# Side-chain swaps in an antibody Fv against PrtN

The target is the pyocin activator protein PrtN, or possibly one domain of it.

Target sequence: MNAEFMLLAIYNSPVLTLEQVCHIVGVAKDTAYVQRSNGTFPIPMSGKPLRADVRDVALYMDKTRASAT

Starting Fv: VH: QVQLVESGGGVVRPGRSLRLSCAASGFTVGKALMNWVRQAPGKGLEWVAYIYYDTGSKYYRDSVKGRFTISRDDSKNTLYLQMNSLRTEDTAVYYCARESFLKTKRGSYGEVIDVWGLGTTVTVSS VL: DIVMTQSPLSLSVTPGEPASISCRSSQSLVDDDGVNTLDWYLQKPGHSPQLLIYLASDRFSGVPDRFSGSGSGTEYTLKISRVEAEDVGVYYCMQNVRDPLTFGQGTKLEIK

Predicted structure:
Amino acid sequence: MNAEFMLLAIYNSPVLTLEQVCHIVGVAKDTAYVQRSNGTFPIPMSGKPLRADVRDVALYMDKTRASAT
Amino acid sequence: QVQLVESGGGVVRPGRSLRLSCAASGFTVGKALMNWVRQAPGKGLEWVAYIYYDTGSKYYRDSVKGRFTISRDDSKNTLYLQMNSLRTEDTAVYYCARESFLKTKRGSYGEVIDVWGLGTTVTVSS
Amino acid sequence: DIVMTQSPLSLSVTPGEPASISCRSSQSLVDDDGVNTLDWYLQKPGHSPQLLIYLASDRFSGVPDRFSGSGSGTEYTLKISRVEAEDVGVYYCMQNVRDPLTFGQGTKLEIK
């Protein structure tokens, strides 16, 4: 089961909020705003309201898992 | 010292194309949420399009979707608006505008259009 | 689309007197963080718009303290405590919480 399918099953949405993404990345929301403003936030987000595509979040999760092993 | 300068406006017949440019100085266009906003003669402000720096995702008002393309060239620090199939209702002054993360006194953040360009005039008439 | 409705659409003020402009939205402008995402712009004659008040009540850098903003949810107000000749122009409210971004119709402020 890949991360994308797991995220869809958990969140029942093709997009995640900043709060949900912050929980996955492990940062406070204020930290995420600073990181986005300086281009260092690890997950791309866009739109109004601001959302992340689950495919991008899944890619982050896969990269993080690979680096840890 | 942040400045936005638009160019490329002109007078064209309906159905023709124009490409607007917006030269930025004092900041990196590829790190900001950039907008085009237009104003028809004697009318109010109307948002046209924006492009995100994170994803490069592009969003358009319905009336221009499929005809206009927002883009940027990070090497030239320049924002573009390619306008195809122009109509008389597209006649306006076109502004480029930057959004910044601004902090409230209470410590919250918001993305806010804080810098506007000088504008470039597009006239579509037969 | 969120419809932004300004009142009045035109305002004629004696110099030194106060002015008040209201903006109402068809939907709440509160974002995911509980922030009122309503911004105010002034377009002086012959110029591009300039930011005055952001996120309902915060004054942008260089904006005189005679300008103030208030409101929440769907109702917002811009106040000028003492109108000066340089305040002439068209005032716009704008929402930036939901695509497409939308502006009010504008309020033209003139000196009597």

The site centres on a helix bearing K29, D30, Y33, R36 and S37, and a loop stretch from P44 to R51. Antibody residues carry the prefix H: (heavy) or L: (light), target residues have none, and numbering is sequential along each chain. All structures and binding outcomes here are computational estimates, and none has been measured.

In the starting model, K48 forms a salt bridge with H:E99 and is surrounded by H:Y50, L:N96, L:D99 and L:L101. CDR-H2 follows the target loop, H:F101 and H:Y109 rest on the helix, and L:D32 and L:D33 pair with R51 and K29, respectively.

## H:E99D/H:E111D/L:D33L

H:E99D/H:E111D/L:D33L is predicted to be strongly deleterious relative to the start. The mutant has no reliable pose, so only the old contacts offer clues. Shortening H:E99 in CDR-H3 may pull its carboxylate away from K48, while leucine in CDR-L1 can reproduce neither the L:D33 salt bridge to K29 nor its hydrogen bond to Y33. H:E111 only grazes R36 and K48 beforehand. The starting design stays.

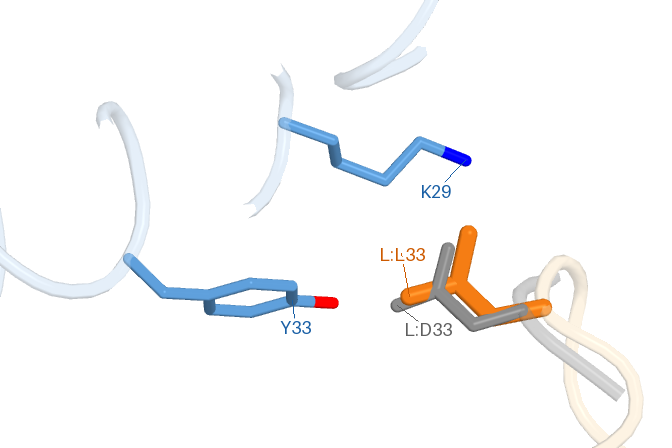
L:D33L, overlaid on the earlier pose near K29 and Y33, with the old side chain gray, the new one orange and target residues blue. Throughout, dashed lines are the polar contacts of just the one model drawn; the text goes by what most predictions agree on, which may be fewer bonds.

## H:Y53E/H:E111D

The predicted effect of H:Y53E/H:E111D is neutral. Both positions go from marginal contact to a salt bridge with R36. However, H:D54 loses its own bridge to R36 and its contact with P44, and L:D32 loses its bridge to R51. The gains and losses appear to cancel, and neither swap is kept.

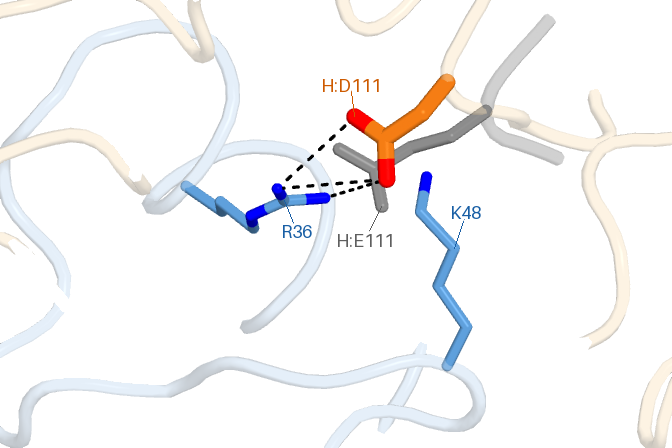
H:E111D beside target R36 and K48.

## H:Y50R/H:Y52N/L:D99S

With H:Y50R/H:Y52N/L:D99S, predicted binding is much weaker, and the start remains the best design so far. The complex cannot be placed with confidence. Arginine would put a positive charge where H:Y50 lies against K48, and asparagine lacks the ring that H:Y52 spreads over S46, G47 and L50. Serine may also reduce the contact of L:D99 with K48. Any of these could contribute.

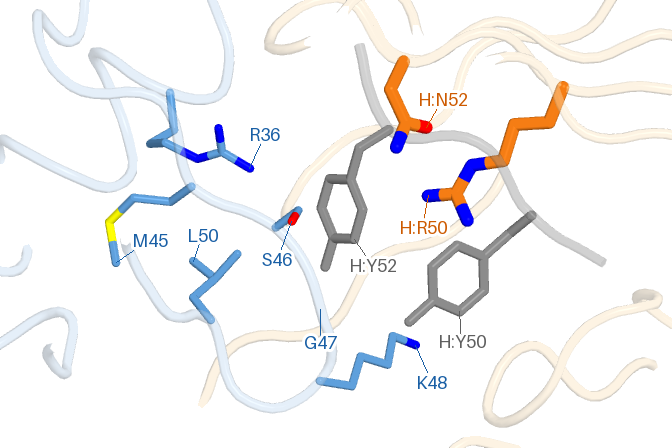
H:Y52N and H:Y50R with target residues including S46, G47, K48 and L50.

## H:Y52L/L:D99G

The modelled interaction gets far weaker with H:Y52L/L:D99G, which gives no dependable pose and is dropped. Leucine is hydrophobic but cannot replace the tyrosine's flat ring or its hydrogen bond to the G47 backbone. Glycine could still make the backbone bond from L:D99 to K48, though its flexibility may loosen CDR-L3.

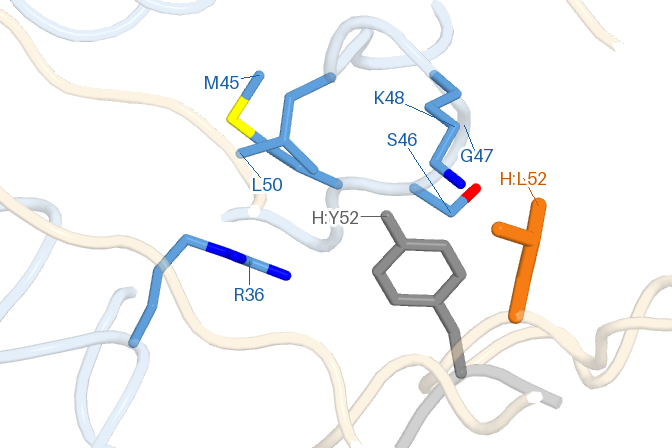
H:Y52L beside the target loop residues M45 to K48 and L50.

## H:Y52K/H:S57T/L:D33K

H:Y52K/H:S57T/L:D33K has a large negative predicted effect and is discarded. Its binding geometry is uncertain, but charge repulsion is a plausible cause: one lysine replaces the acidic partner of K29, and another replaces a ring near K48. Threonine retains a hydroxyl like the one H:S57 offers S46, making it chemically the mildest swap.

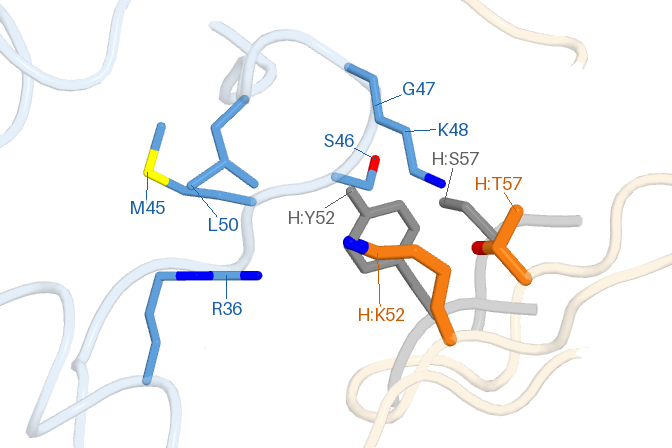
H:Y52K and H:S57T with target S46, G47, K48 and nearby residues.

## H:D54Y

H:D54Y is predicted to be beneficial. This CDR-H2 position gives up its salt bridge to R36 and its contact with P44. The tyrosine instead hydrogen-bonds to the S37 backbone and lies against N38 and G39, at the end of the helix. Meanwhile H:E111 pairs with R36, and H:Y59 gains a hydrogen bond to S46.

The benefit probably comes from covering new surface while R36 still has an acidic partner. This mutant becomes the best design so far.

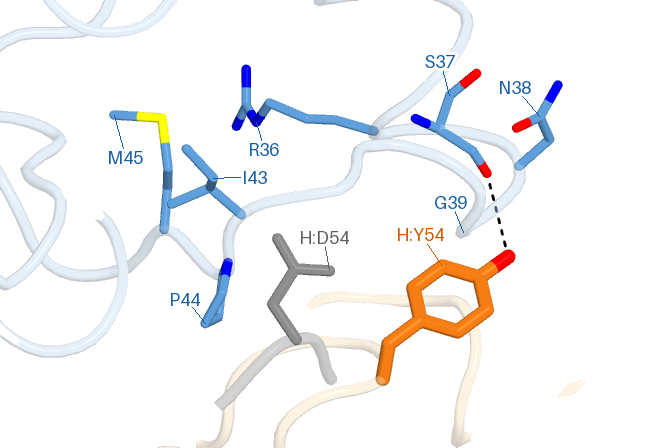
H:D54Y with target R36, S37, N38, G39 and P44.

## H:L33M/H:Y53F/H:E111L

Predicted binding is far weaker when H:L33M/H:Y53F/H:E111L is added, and no trustworthy pose emerges. In the best design so far, H:Y53 hydrogen-bonds to R36 and H:E111 forms a salt bridge with it. Removing both the hydroxyl and the carboxylate likely leaves that arginine short of polar partners. H:L33, in CDR-H1, only brushes K48, and the role of its swap is unclear. None is retained.

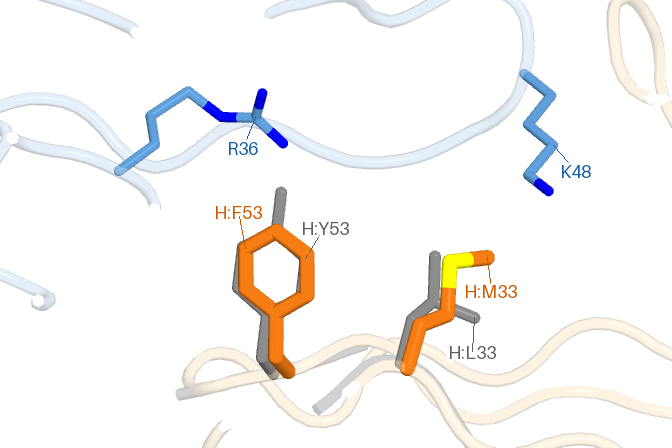
H:Y53F and H:L33M near target R36 and K48.

## H:Y50F/L:D33F

H:Y50F/L:D33F is predicted to be deleterious and is set aside. H:F50 sits against K48 as the tyrosine does. L:F33 touches L18, E19, K29 and Y33, but forfeits the salt bridge to K29 and the hydrogen bond to Y33. Elsewhere, H:Y59 gains a bond to the G47 backbone and L:D99 loses one to the K48 backbone. Broader packing seemingly fails to repay the lost polar contacts.

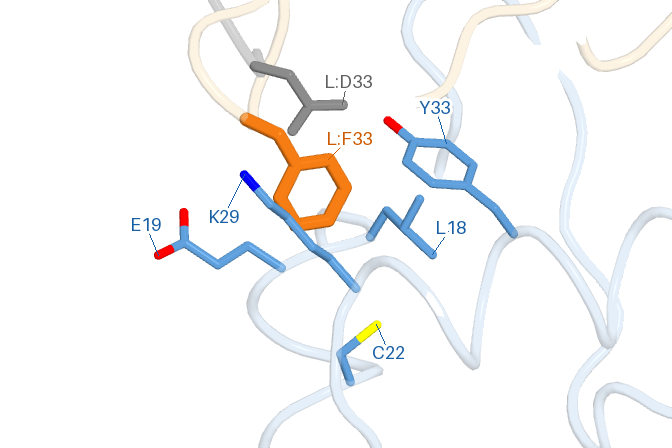
L:D33F among target L18, E19, C22, K29 and Y33.

## L:D99N

L:D99N leaves predicted binding about the same. The backbone-to-backbone hydrogen bond with K48 survives, while the additional bond and packing there disappear, and H:S57 gains a bond to S46. This suggests that the charge at this CDR-L3 position is dispensable. The best design so far keeps its aspartate.

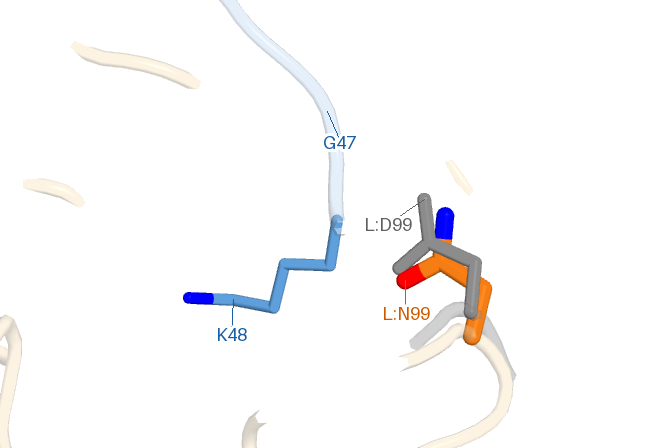
L:D99N next to target G47 and K48.

## H:Y52T/H:Y59N/L:D99Q

The predicted effect of H:Y52T/H:Y59N/L:D99Q is strongly negative, and the mutant, whose pose is unresolved, is not kept. Two rings leave the target loop together: H:Y52 from S46, G47 and L50, and H:Y59 from S46 and G47. Small polar side chains probably cannot cover that stretch, although a cost from the glutamine cannot be excluded.

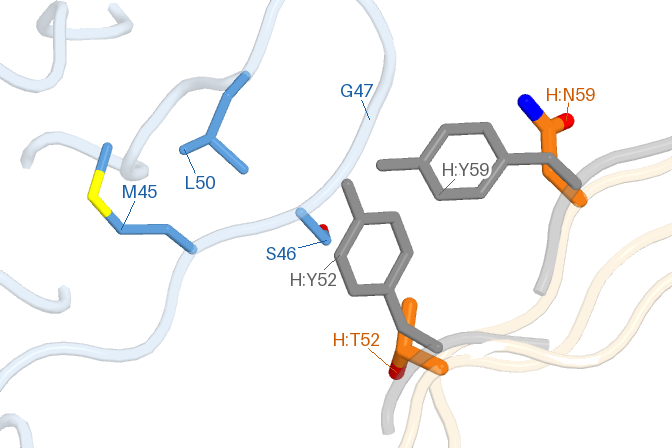
H:Y52T and H:Y59N, overlaid on the earlier pose, with target M45, S46, G47 and L50.

## H:Y52W/H:Y109W/L:V97A

The modelled interaction gets stronger with H:Y52W/H:Y109W/L:V97A. H:W52 still covers S46, G47 and L50, now reaches K48, and hydrogen-bonds to the backbone of M45 instead of G47. Its larger ring and NH donor seem well suited to this loop. H:W109 keeps the contact with Y33, and L:A97, like the valine, only skims K48 and P49.

The contacts change most at H:W52, but its contribution is not isolated. All three swaps join H:D54Y in the best design so far.

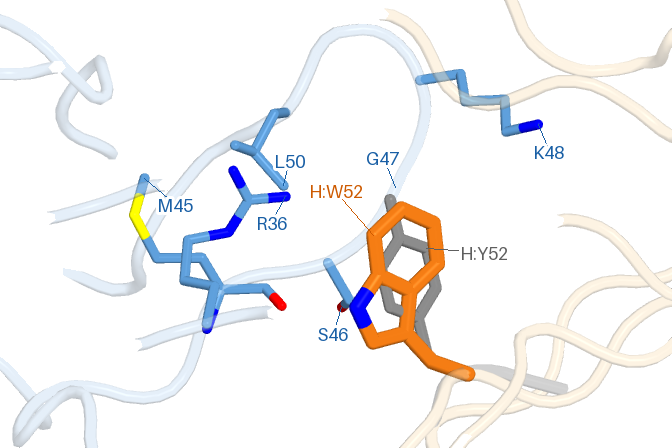
H:Y52W with target M45, S46, G47, K48 and L50.

## H:S57D/H:F101I

H:S57D/H:F101I has a positive predicted effect. H:D57 keeps the hydrogen bond to S46 and adds packing against it. In CDR-H3, H:I101 holds Y33 and S37 but no longer leans on R36. Nearby, H:W109 gains a hydrogen bond to D30, and L:D33 settles against K29.

The smaller isoleucine may let the loop fit the helix better, and an extra acid may suit this basic site. Both swaps are carried forward, their separate effects unknown.

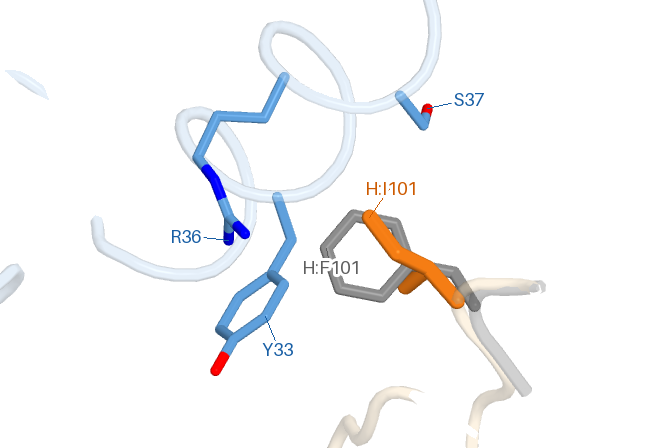
H:F101I beside target Y33, R36 and S37.

## H:W109F/H:E111D/L:A97F

Predicted binding is weaker for H:W109F/H:E111D/L:A97F. H:F109 touches D30 and Y33, but its ring has no donor for the D30 hydrogen bond. H:D111 loses the R36 salt bridge. Aspartate does make that bridge in the earlier H:Y53E/H:E111D mutant, so its reach apparently depends on its surroundings.

L:F97 stays peripheral, while L:R98 gains contact with P49. L:D32 leaves R51 and sits near the like-charged E19, and L:D33 loses its bond to Y33. These scattered polar losses plausibly explain the decline, and the swaps are dropped.

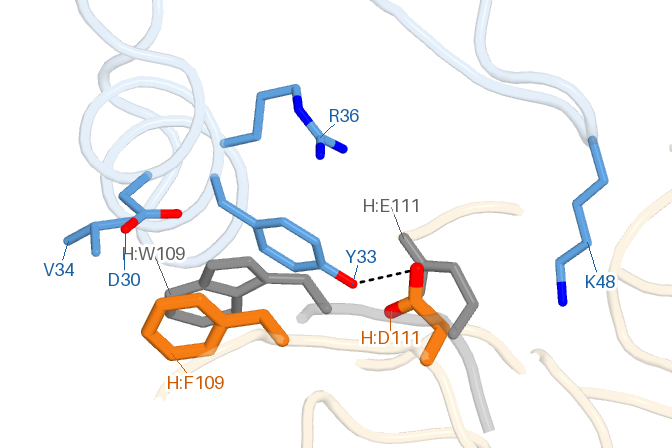
H:W109F and H:E111D with target D30, Y33, V34, R36 and K48.

## H:W52H/H:Y59N/H:W109V

H:W52H/H:Y59N/H:W109V is predicted to be highly deleterious. H:H52 bonds to the G47 backbone but packs only against S46, and H:N59 makes no lasting contact. H:V109 touches K29 and Y33 without bonding to D30. The links from H:E111 to R36, H:I101 to S37 and L:D33 to Y33 also go.

New contacts, including a salt bridge from H:K103 to D30, apparently cannot offset the loss of so much aromatic surface. The best design so far is unchanged.

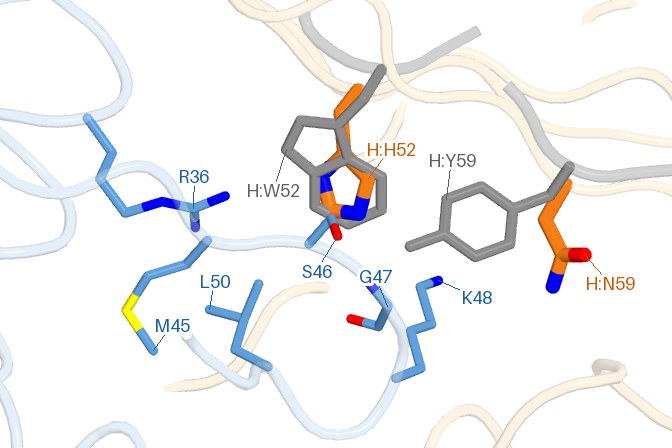
H:W52H and H:Y59N along target M45 to K48 and L50.

## H:T55R/H:D57A/L:N96M

With H:T55R/H:D57A/L:N96M, the modelled interaction gets weaker. H:R55 trades contact with P44 for a salt bridge to target D56. H:A57 and L:M96 lose the hydrogen bonds and most of the contact with S46 and K48, respectively. H:W52 and H:Y54 also lose their bonds to the target backbone, and H:Y54 leaves N38.

The new bridge and added CDR-H3 packing against R36 and V34 seem too little to replace that network. These swaps are not kept.

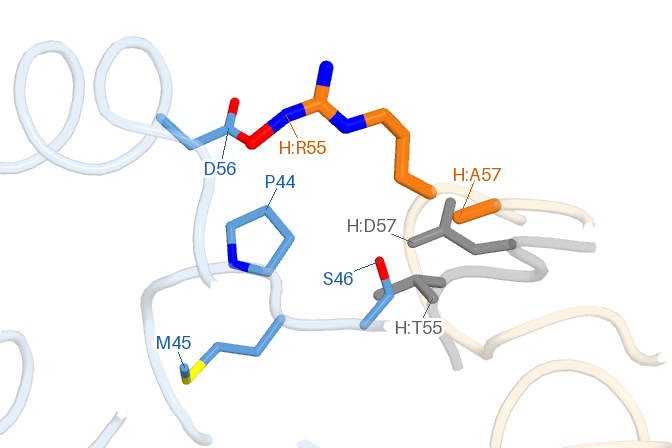
H:T55R and H:D57A with target P44, M45, S46 and D56.

## The resulting design and what PrtN wants

The best design overall carries H:Y52W/H:D54Y/H:S57D/H:F101I/H:Y109W/L:V97A. Its predicted binding is much stronger than that of the start, and its interface is modelled with confidence.

Final Fv: VH: QVQLVESGGGVVRPGRSLRLSCAASGFTVGKALMNWVRQAPGKGLEWVAYIWYYTGDKYYRDSVKGRFTISRDDSKNTLYLQMNSLRTEDTAVYYCARESILKTKRGSWGEVIDVWGLGTTVTVSS VL: DIVMTQSPLSLSVTPGEPASISCRSSQSLVDDDGVNTLDWYLQKPGHSPQLLIYLASDRFSGVPDRFSGSGSGTEYTLKISRVEAEDVGVYYCMQNARDPLTFGQGTKLEIK

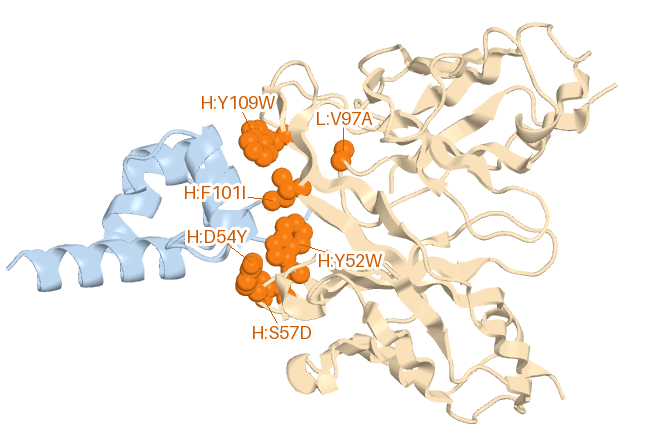
The whole final complex, with the target pale blue, the binder pale orange and side chains that differ from the start as orange spheres.

Along the target loop, the predictions favor large aromatics that can hydrogen-bond, as H:W52 and H:Y59 do, and a polar partner for S46 such as H:D57. K48 is held by the acid H:E99, the amide H:N96's light-chain counterpart being the relevant one, L:N96, and the backbone of L:D99, with H:Y50 and L:L101 packed around it.

On the helix, they favor tyrosine at H:54, the only beneficial swap tested alone, with H:Y53 and H:E111 as polar partners for R36. The preferred combination also has a compact hydrophobe at H:101, a tryptophan at H:109 spanning D30 and Y33, and CDR-L1 acids facing K29 and R51.

Judging from combined swaps, the predictions argue against shrinking the rings on the loop, placing positive charges near K29 or K48, and trading established hydrogen bonds and salt bridges for nonpolar contact. A new salt bridge brings no predicted gain in the mutants that give up other polar contacts along with it, unless, as with H:D54Y, fresh packing and hydrogen bonds come too.